Engineer: How does a nanobody grip a site where aromatic and aliphatic side chains lie among charged ones? The target is an ester cyclase from Bacillales.

Target sequence: MSKRALVNRWFNEVFTKGDVNSLKEITAPDFVSHVPDHDFKGHDAFIKEFMEWYRKVFIDDEWTIDDYLEIDNKSVVRYTGYMTYKGGWFDIPSTDQRVKETGMMIIRFENGLIKEMWCEMSDLNLMHQLRPFN

Starting nanobody: EVKLVESGGGLVQPGGSLRLSCAASGFTFSDYLMGWYRQTPGKQRDLVADIVTEDLIIYGDSVKGRFTISRDNTKNTVYLQMNSLKPEDTAVYYCARGLVSIFSNKRYWGQGTQVTVSS

Structure prediction before any mutation:
Amino acid sequence: MSKRALVNRWFNEVFTKGDVNSLKEITAPDFVSHVPDHDFKGHDAFIKEFMEWYRKVFIDDEWTIDDYLEIDNKSVVRYTGYMTYKGGWFDIPSTDQRVKETGMMIIRFENGLIKEMWCEMSDLNLMHQLRPFN
Amino acid sequence: EVKLVESGGGLVQPGGSLRLSCAASGFTFSDYLMGWYRQTPGKQRDLVADIVTEDLIIYGDSVKGRFTISRDNTKNTVYLQMNSLKPEDTAVYYCARGLVSIFSNKRYWGQGTQVTVSS
């Protein structure tokens, strides 16, 4: 499976569908996802610490790959996402706000699988979109 | 090591005022959401207020209009001005640090300071 195809499944199956089997198929057992101030190490951590929580808070994700580059064993992805806020983030109330997230990832591949990811995203701007909370 | 040290709690009569302070160290203070939570025995911690910037503040419903959260990034300190205090405001007040990230709702907590509103 191509690097681009693995990236497409990451957004459309792991995020949009919350599909745990797809996560295990496209990532190494010991993969690491680096996010601001935290690392998710391996499948169990990513599923329990992130995926289960995320789906309670955001639903109906729509993701677009805005730019995609490949160099050697890495990809660089610039993306835009839209999702519906259902509540549970810093006790901000839900009014079913539709919000936009943008970000970039560097993804390292090994043996045809996602092995390591570095993620930076516009979470503060996303939080601003959850008005009114003043 | 991350440290959050609350001060300013005490005993006050109904209708009175208190100002809580939380001194932070061990991290880049301006990068984080800071907040105040409170807890009475047998209950979960409730949001009092969260602040990222002056135009990104969240208050709990029961304190809105009476309490004001603020932060001084040059002193690494977050404040809670509590006015028109009521007996139901009696609680342990905790300073909290959070990262603005869709990957986590985790807080780092201080040890708390007691506020008692009583005649």

Analyst: It has to cover greasy surface without burying charges unpaired. All structures and outcomes here are computed, not measured. Numbering runs sequentially along each chain, not by an antibody scheme, and each variant is compared with the reference, the best design so far.

Engineer: In the binder's CDR1, Leu33 rests against target Phe90 and Met127. What's the binding outcome of p.Leu33Val?

Analyst: No meaningful shift is predicted, so the reference stands. Valine keeps Phe90 but loses Met127, which binder Val52 picks up, perhaps compensating.

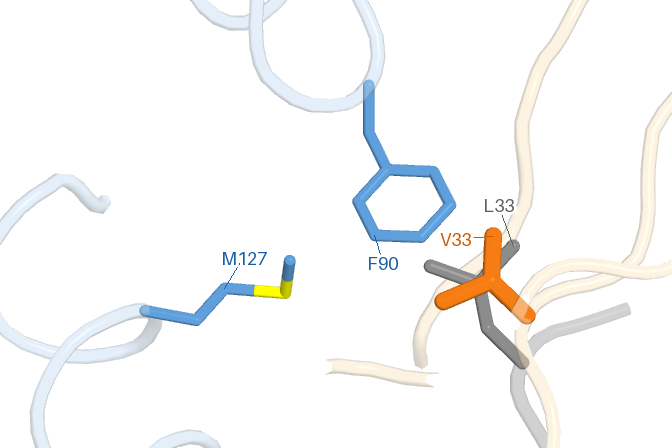
Substitution p.Leu33Val, old side chain gray and new orange, with target Phe90 and Met127 in blue. Each close-up shows one of several predicted models, with close polar atoms joined by dashes; the text follows the consensus of the predictions, so the two can differ.

Engineer: Gly98 in CDR3 grazes target Phe90. Tell me whether p.Gly98Glu gains or loses affinity.

Analyst: It loses predicted affinity heavily. No reliable pose emerges, but a carboxylate beside an aromatic ring may be costly to bury.

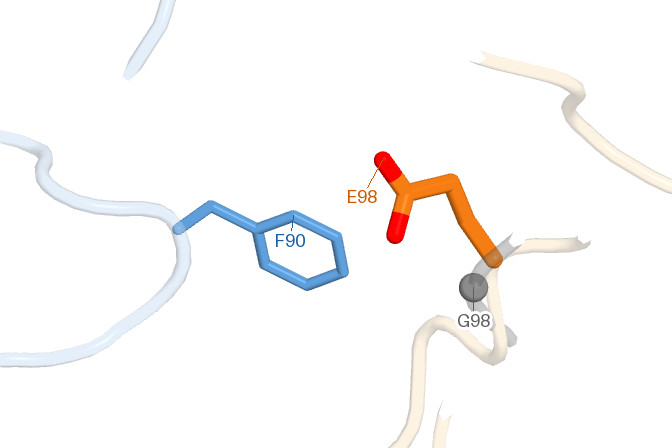
Substitution p.Gly98Glu with target Phe90.

Engineer: Leu56 in CDR2 touches target Met127, His128 and Phe133. Does p.Leu56Asp give better affinity than the reference?

Analyst: No, about equal predicted affinity, so leucine stays. Aspartate gives up Met127 but hydrogen-bonds to His128 and forms a salt bridge with target Arg131, plausibly an even trade.

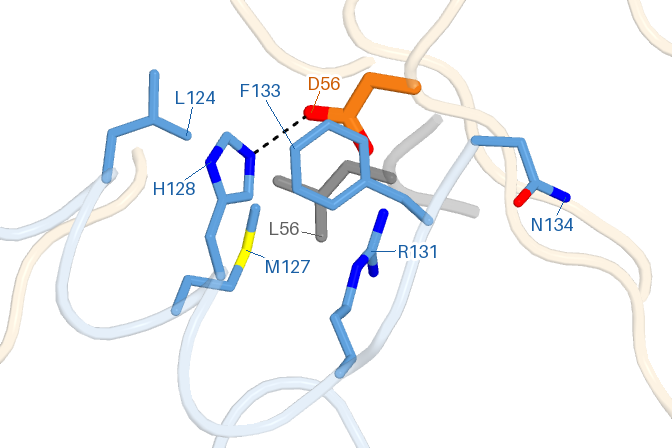
Substitution p.Leu56Asp with target Met127, His128, Arg131 and Phe133.

Engineer: In CDR3, Ile102 contacts target Phe58, Trp89, Asp123 and Leu126, while Asn105 touches target Trp53 and hydrogen-bonds to the Gly88 and Phe90 backbone. How do p.Ile102Val and p.Asn105Val together affect the bound state?

Analyst: The modelled bound state is destabilised. Val102 no longer reaches Leu126, and Val105 keeps Trp53 but lacks the amide for those hydrogen bonds. Either loss could be responsible.

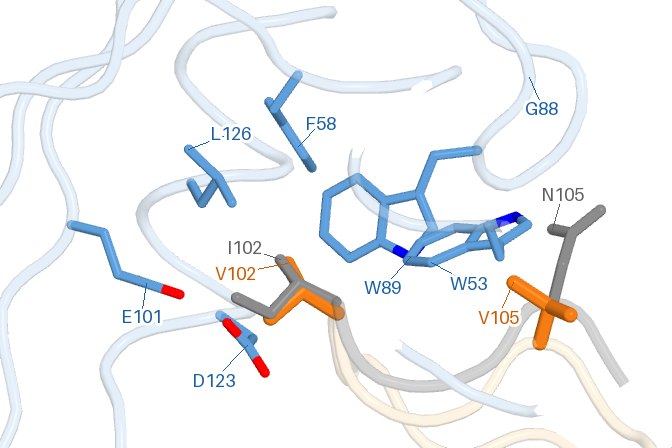
Substitutions p.Ile102Val and p.Asn105Val with target Trp53, Phe58, Trp89 and Leu126.

Engineer: Back to binder Leu56, against target Met127, His128 and Phe133. What comes of p.Leu56Tyr?

Analyst: No real change in computed binding, and the reference stays. Tyrosine retains only Phe133, while binder Asp50 pairs with target Arg131. This position seems to tolerate quite different chemistry.

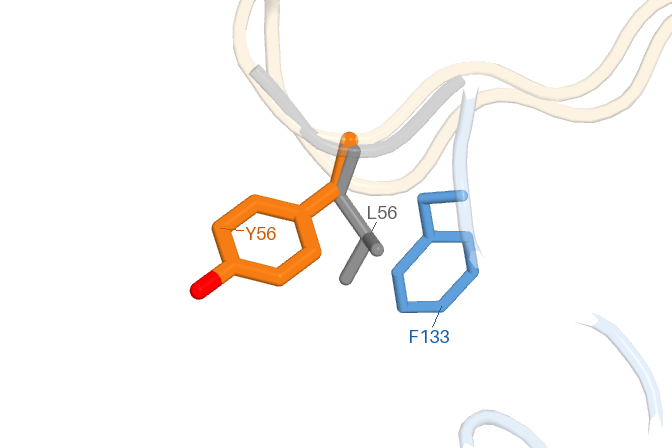
Substitution p.Leu56Tyr with target Phe133, the old binder overlaid on the new pose.

Engineer: Tyr32 in CDR1 hydrogen-bonds to target Asp37, and binder Asn105 to the target's Gly88 and Phe90 backbone. Does p.Tyr32Arg with p.Asn105Gly gain or lose affinity?

Analyst: It is predicted to lose a great deal, and its pose is uncertain. Glycine removes hydrogen-bonding groups and may loosen CDR3, but its effect cannot be separated from arginine's.

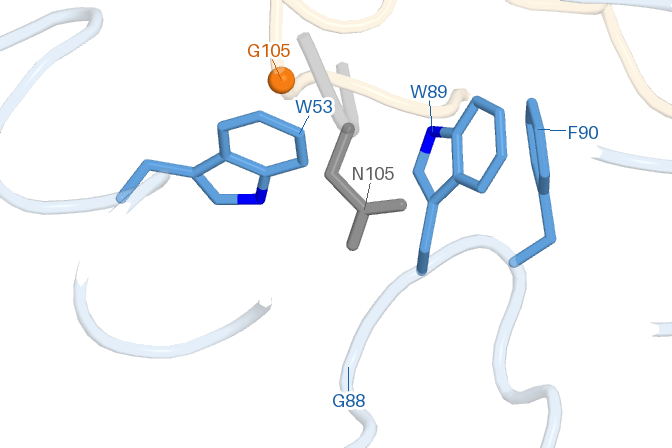
Substitution p.Asn105Gly with target Trp53, Gly88, Trp89 and Phe90.

Engineer: Binder Gly98 only skims target Phe90. Does p.Gly98Trp give better affinity than the reference?

Analyst: No, poorer predicted affinity. The indole reaches target Phe90 and Met127, but binder Leu47, Leu56 and Ile58 lose contact with target Asp91, His128 and Ile92, respectively. Its bulk probably displaces the surrounding interface.

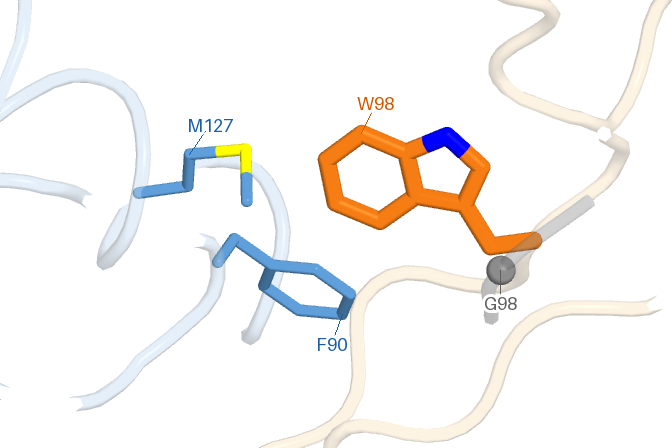
Substitution p.Gly98Trp with target Phe90 and Met127.

Engineer: Leu99 in CDR3 lies against the target loop at Pro36 and Asp37. How would you characterise the impact of p.Leu99Tyr?

Analyst: The modelled bound state is stabilised, and this becomes the reference. The partners are unchanged, so contacts alone don't explain it. An aromatic face may fit proline's ring better.

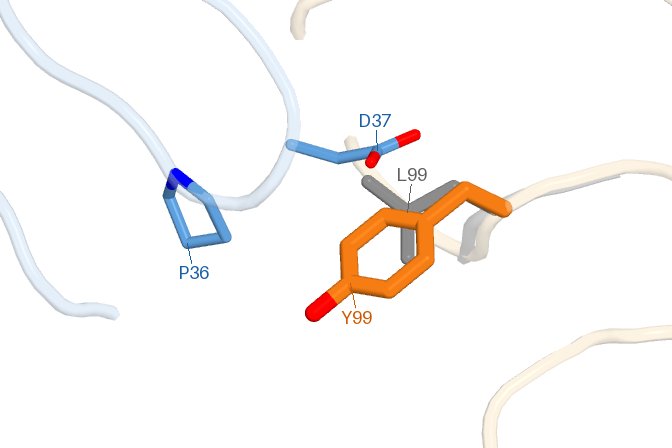
Substitution p.Leu99Tyr with target Pro36 and Asp37.

Engineer: In CDR3, Gly98 brushes target Phe90, and Ser101 makes a backbone hydrogen bond to target Trp89. What's the outcome of p.Gly98Val with p.Ser101Trp?

Analyst: A large reduction in predicted binding, without a dependable pose. Both substitutions enlarge small residues, so crowding is plausible at either.

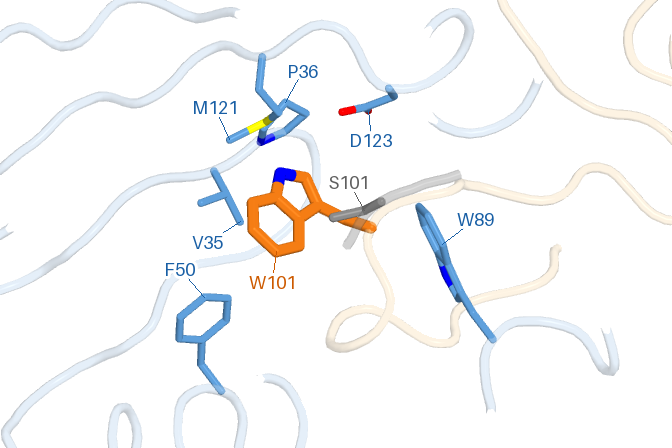
Substitution p.Ser101Trp with target Val35, Pro36, Trp89 and Asp123.

Engineer: Binder Ser101 bonds to target Trp89 through backbone. Does p.Ser101His alone gain or lose affinity?

Analyst: Computed affinity falls sharply. The binder cannot be placed with confidence, but I infer that a ring is too large here.

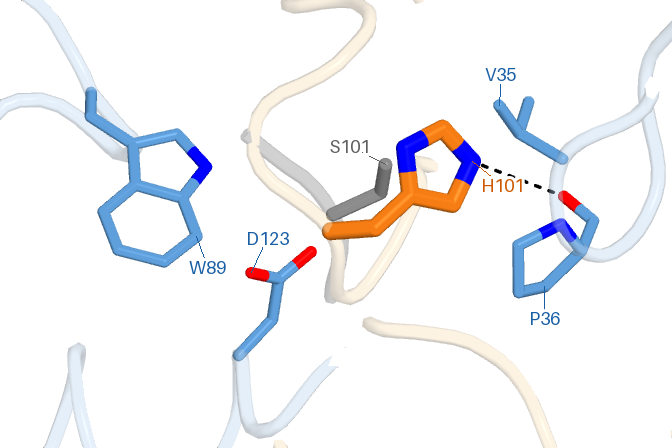
Substitution p.Ser101His with target Val35, Pro36, Trp89 and Asp123.

Engineer: At that same serine by target Trp89, does p.Ser101Lys beat the reference?

Analyst: No, predicted affinity is far poorer. Lysine touches target Pro36 but loses the Trp89 bond, while binder Val100 leaves Trp89 and binder Phe103 leaves target Met121. Even a flexible long chain seems to unseat the loop.

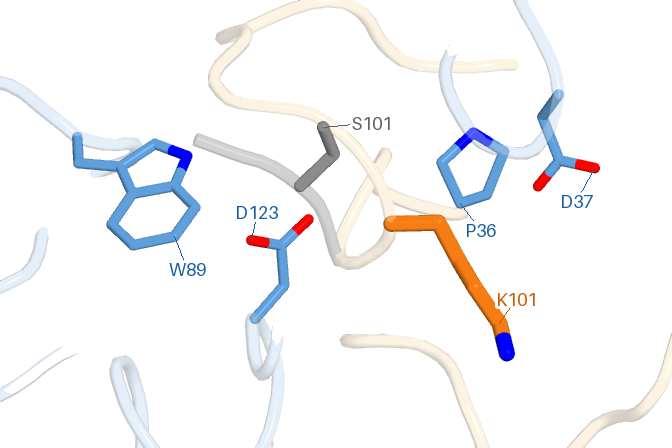
Substitution p.Ser101Lys with target Pro36, Asp37, Trp89 and Asp123.

Engineer: Binder Ser101 and Asn105 both hydrogen-bond to the target's Gly88 to Phe90 loop. What do p.Ser101Met and p.Asn105Tyr do to the bound state?

Analyst: It is strongly destabilised in the prediction, leaving no trustworthy pose. That fits limited room at 101, although the tyrosine may contribute.

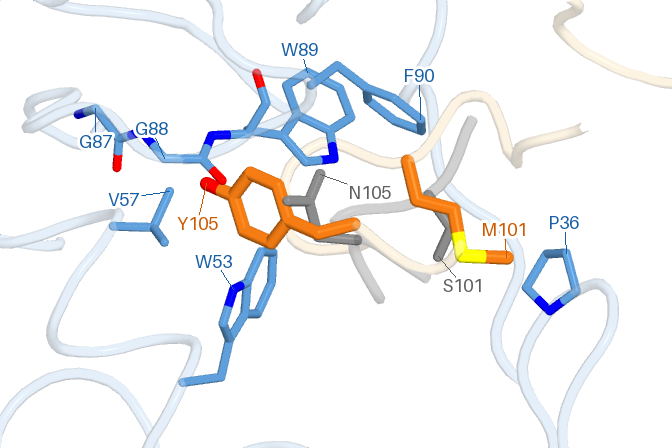
Substitutions p.Ser101Met and p.Asn105Tyr overlaid on the earlier design's pose, with target Pro36, Trp53 and Trp89.

Engineer: In the current reference, binder Ile102 contacts target Phe58, Trp89 and Asp123. What's the binding outcome of p.Ile102Leu?

Analyst: A predicted reduction. Leucine keeps those partners and the backbone hydrogen bond to Asp123, and adds target Glu101 and Leu126, so the contacts don't account for it. Isoleucine's particular shape may fit with less strain.

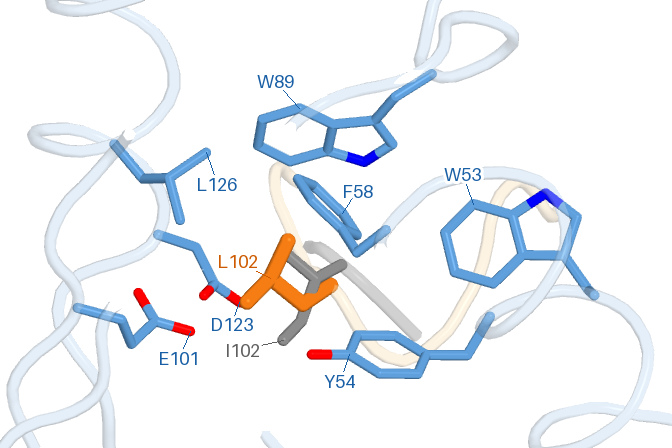
Substitution p.Ile102Leu with target Phe58, Trp89, Glu101, Asp123 and Leu126.

Engineer: Ser104 in CDR3 scarcely reaches target Trp53, Trp89 and Phe90. Its neighbour Asn105 touches Trp53 and bonds to the target's Gly88 and Phe90 backbone. Tell me whether p.Ser104Met with p.Asn105Asp gains or loses affinity.

Analyst: It gains predicted affinity, and both join Tyr99 in the reference. Met104 meets target His38 and makes a backbone hydrogen bond to Trp89. Asp105 lies against Trp89 and Phe90, keeping the Phe90 bond. This grip may outweigh contacts lost by binder Leu33 and Tyr37, though neither substitution can be credited alone.

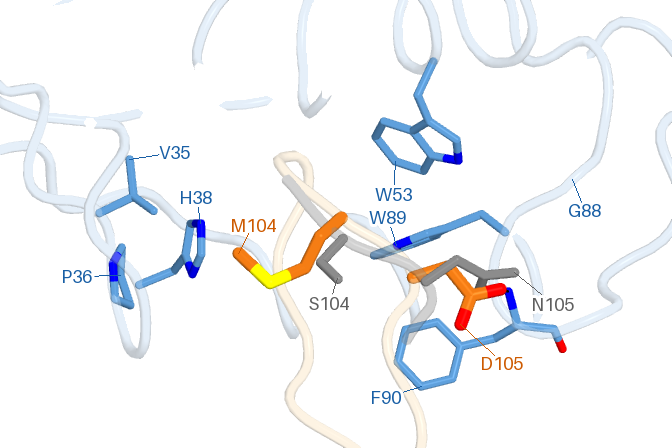
Substitutions p.Ser104Met and p.Asn105Asp with target His38, Trp53, Trp89 and Phe90.

Engineer: Binder Gly98 still hardly meets target Phe90. Does p.Gly98Ala give better affinity than this reference?

Analyst: No, about equal predicted affinity, so glycine stays. The methyl touches Phe90, and binder Leu33 regains target Phe90 and Met127, but binder Val52 and Leu56 lose target Phe133. There seems to be room for a methyl, without net benefit.

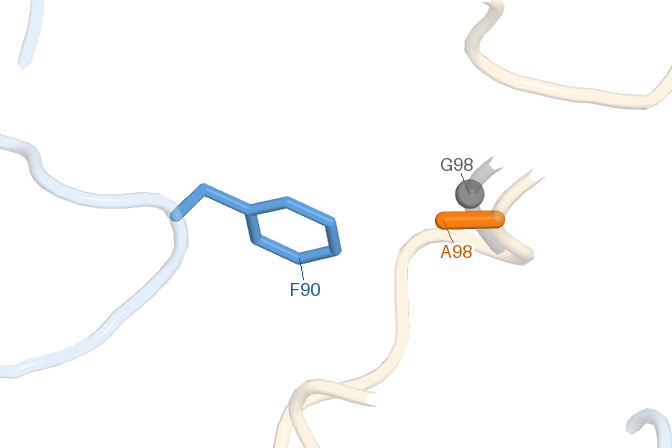
Substitution p.Gly98Ala with target Phe90.

Engineer: Binder Tyr99 covers target Pro36 and Asp37. How does p.Tyr99Glu affect the bound state?

Analyst: The modelled complex is greatly destabilised, with no convincing pose. Glutamate probably sacrifices the packing against proline and repels Asp37.

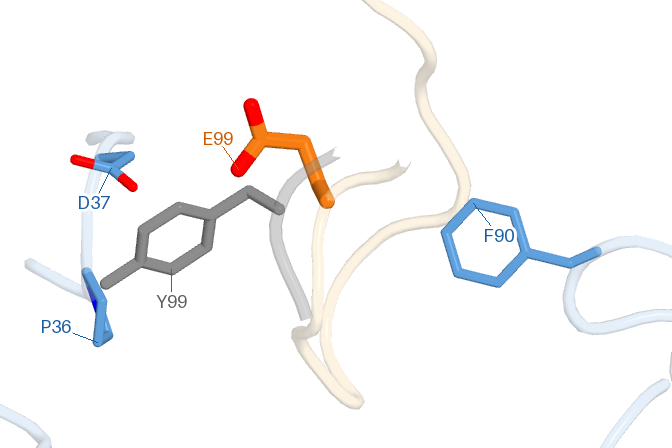
Substitution p.Tyr99Glu with target Pro36, Asp37 and Phe90.

Engineer: Ile58 in CDR2 leans on target Arg131, Pro132 and Phe133. What's the binding outcome of p.Ile58Gly?

Analyst: A predicted improvement, making this the reference. Glycine only grazes Arg131, but binder Leu33 recovers target Phe90 and Met127, and framework Tyr37 again hydrogen-bonds to target Asp91. Removing bulk may let the nanobody settle better, despite losing its Phe133 contacts.

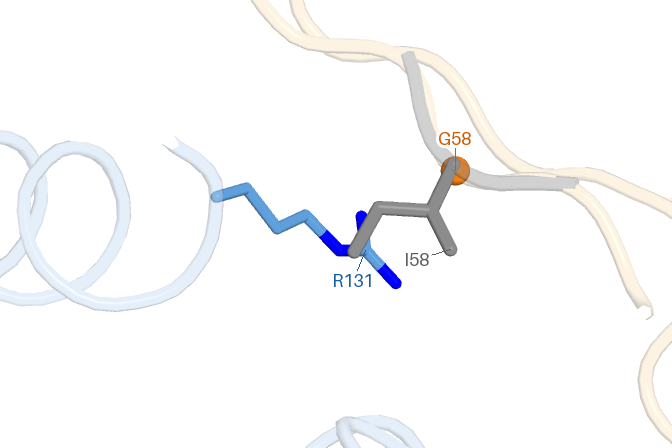
Substitution p.Ile58Gly with target Arg131, the old binder overlaid on the new pose.

Engineer: Which design ranks highest overall?

Analyst: The one carrying p.Ile58Gly, p.Leu99Tyr, p.Ser104Met and p.Asn105Asp. Its predicted binding is far better than the starting nanobody's, and its interface is modelled with confidence.

Its sequence: EVKLVESGGGLVQPGGSLRLSCAASGFTFSDYLMGWYRQTPGKQRDLVADIVTEDLIGYGDSVKGRFTISRDNTKNTVYLQMNSLKPEDTAVYYCARGYVSIFMDKRYWGQGTQVTVSS

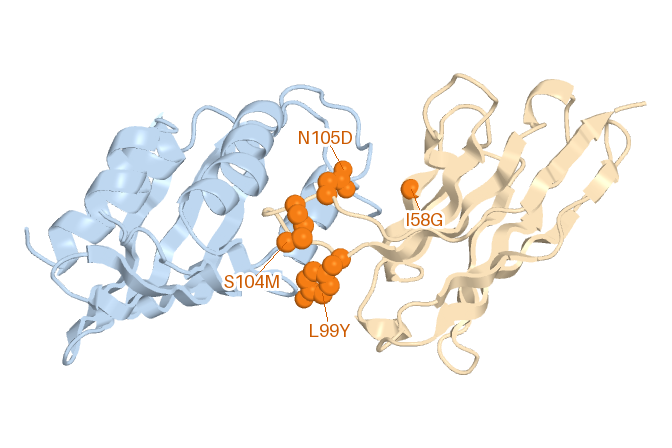
The whole final complex, target pale blue and binder pale orange, with side chains that differ from the start as orange spheres.

Engineer: What does this target want from a binder?

Analyst: The predictions favor a largely hydrophobic CDR3 held by backbone hydrogen bonds to target Trp89 and Asp123. They prefer tyrosine at 99 against target Pro36, a small serine at 101, isoleucine over leucine at 102, and Met104 with Asp105 as a pair. Binder Val100 and Phe103 contact mostly hydrophobic target residues, and binder Tyr37 and Arg107 engage target Asp91, though no variant probes them.

Elsewhere on the binder, the predictions favor glycine over isoleucine at 58, while accepting leucine or valine at 33 and varied chemistry at 56. They argue against bulk at 101, going beyond alanine at 98, and glutamate at 99. Added contacts seem to help only when the rest of the interface still fits.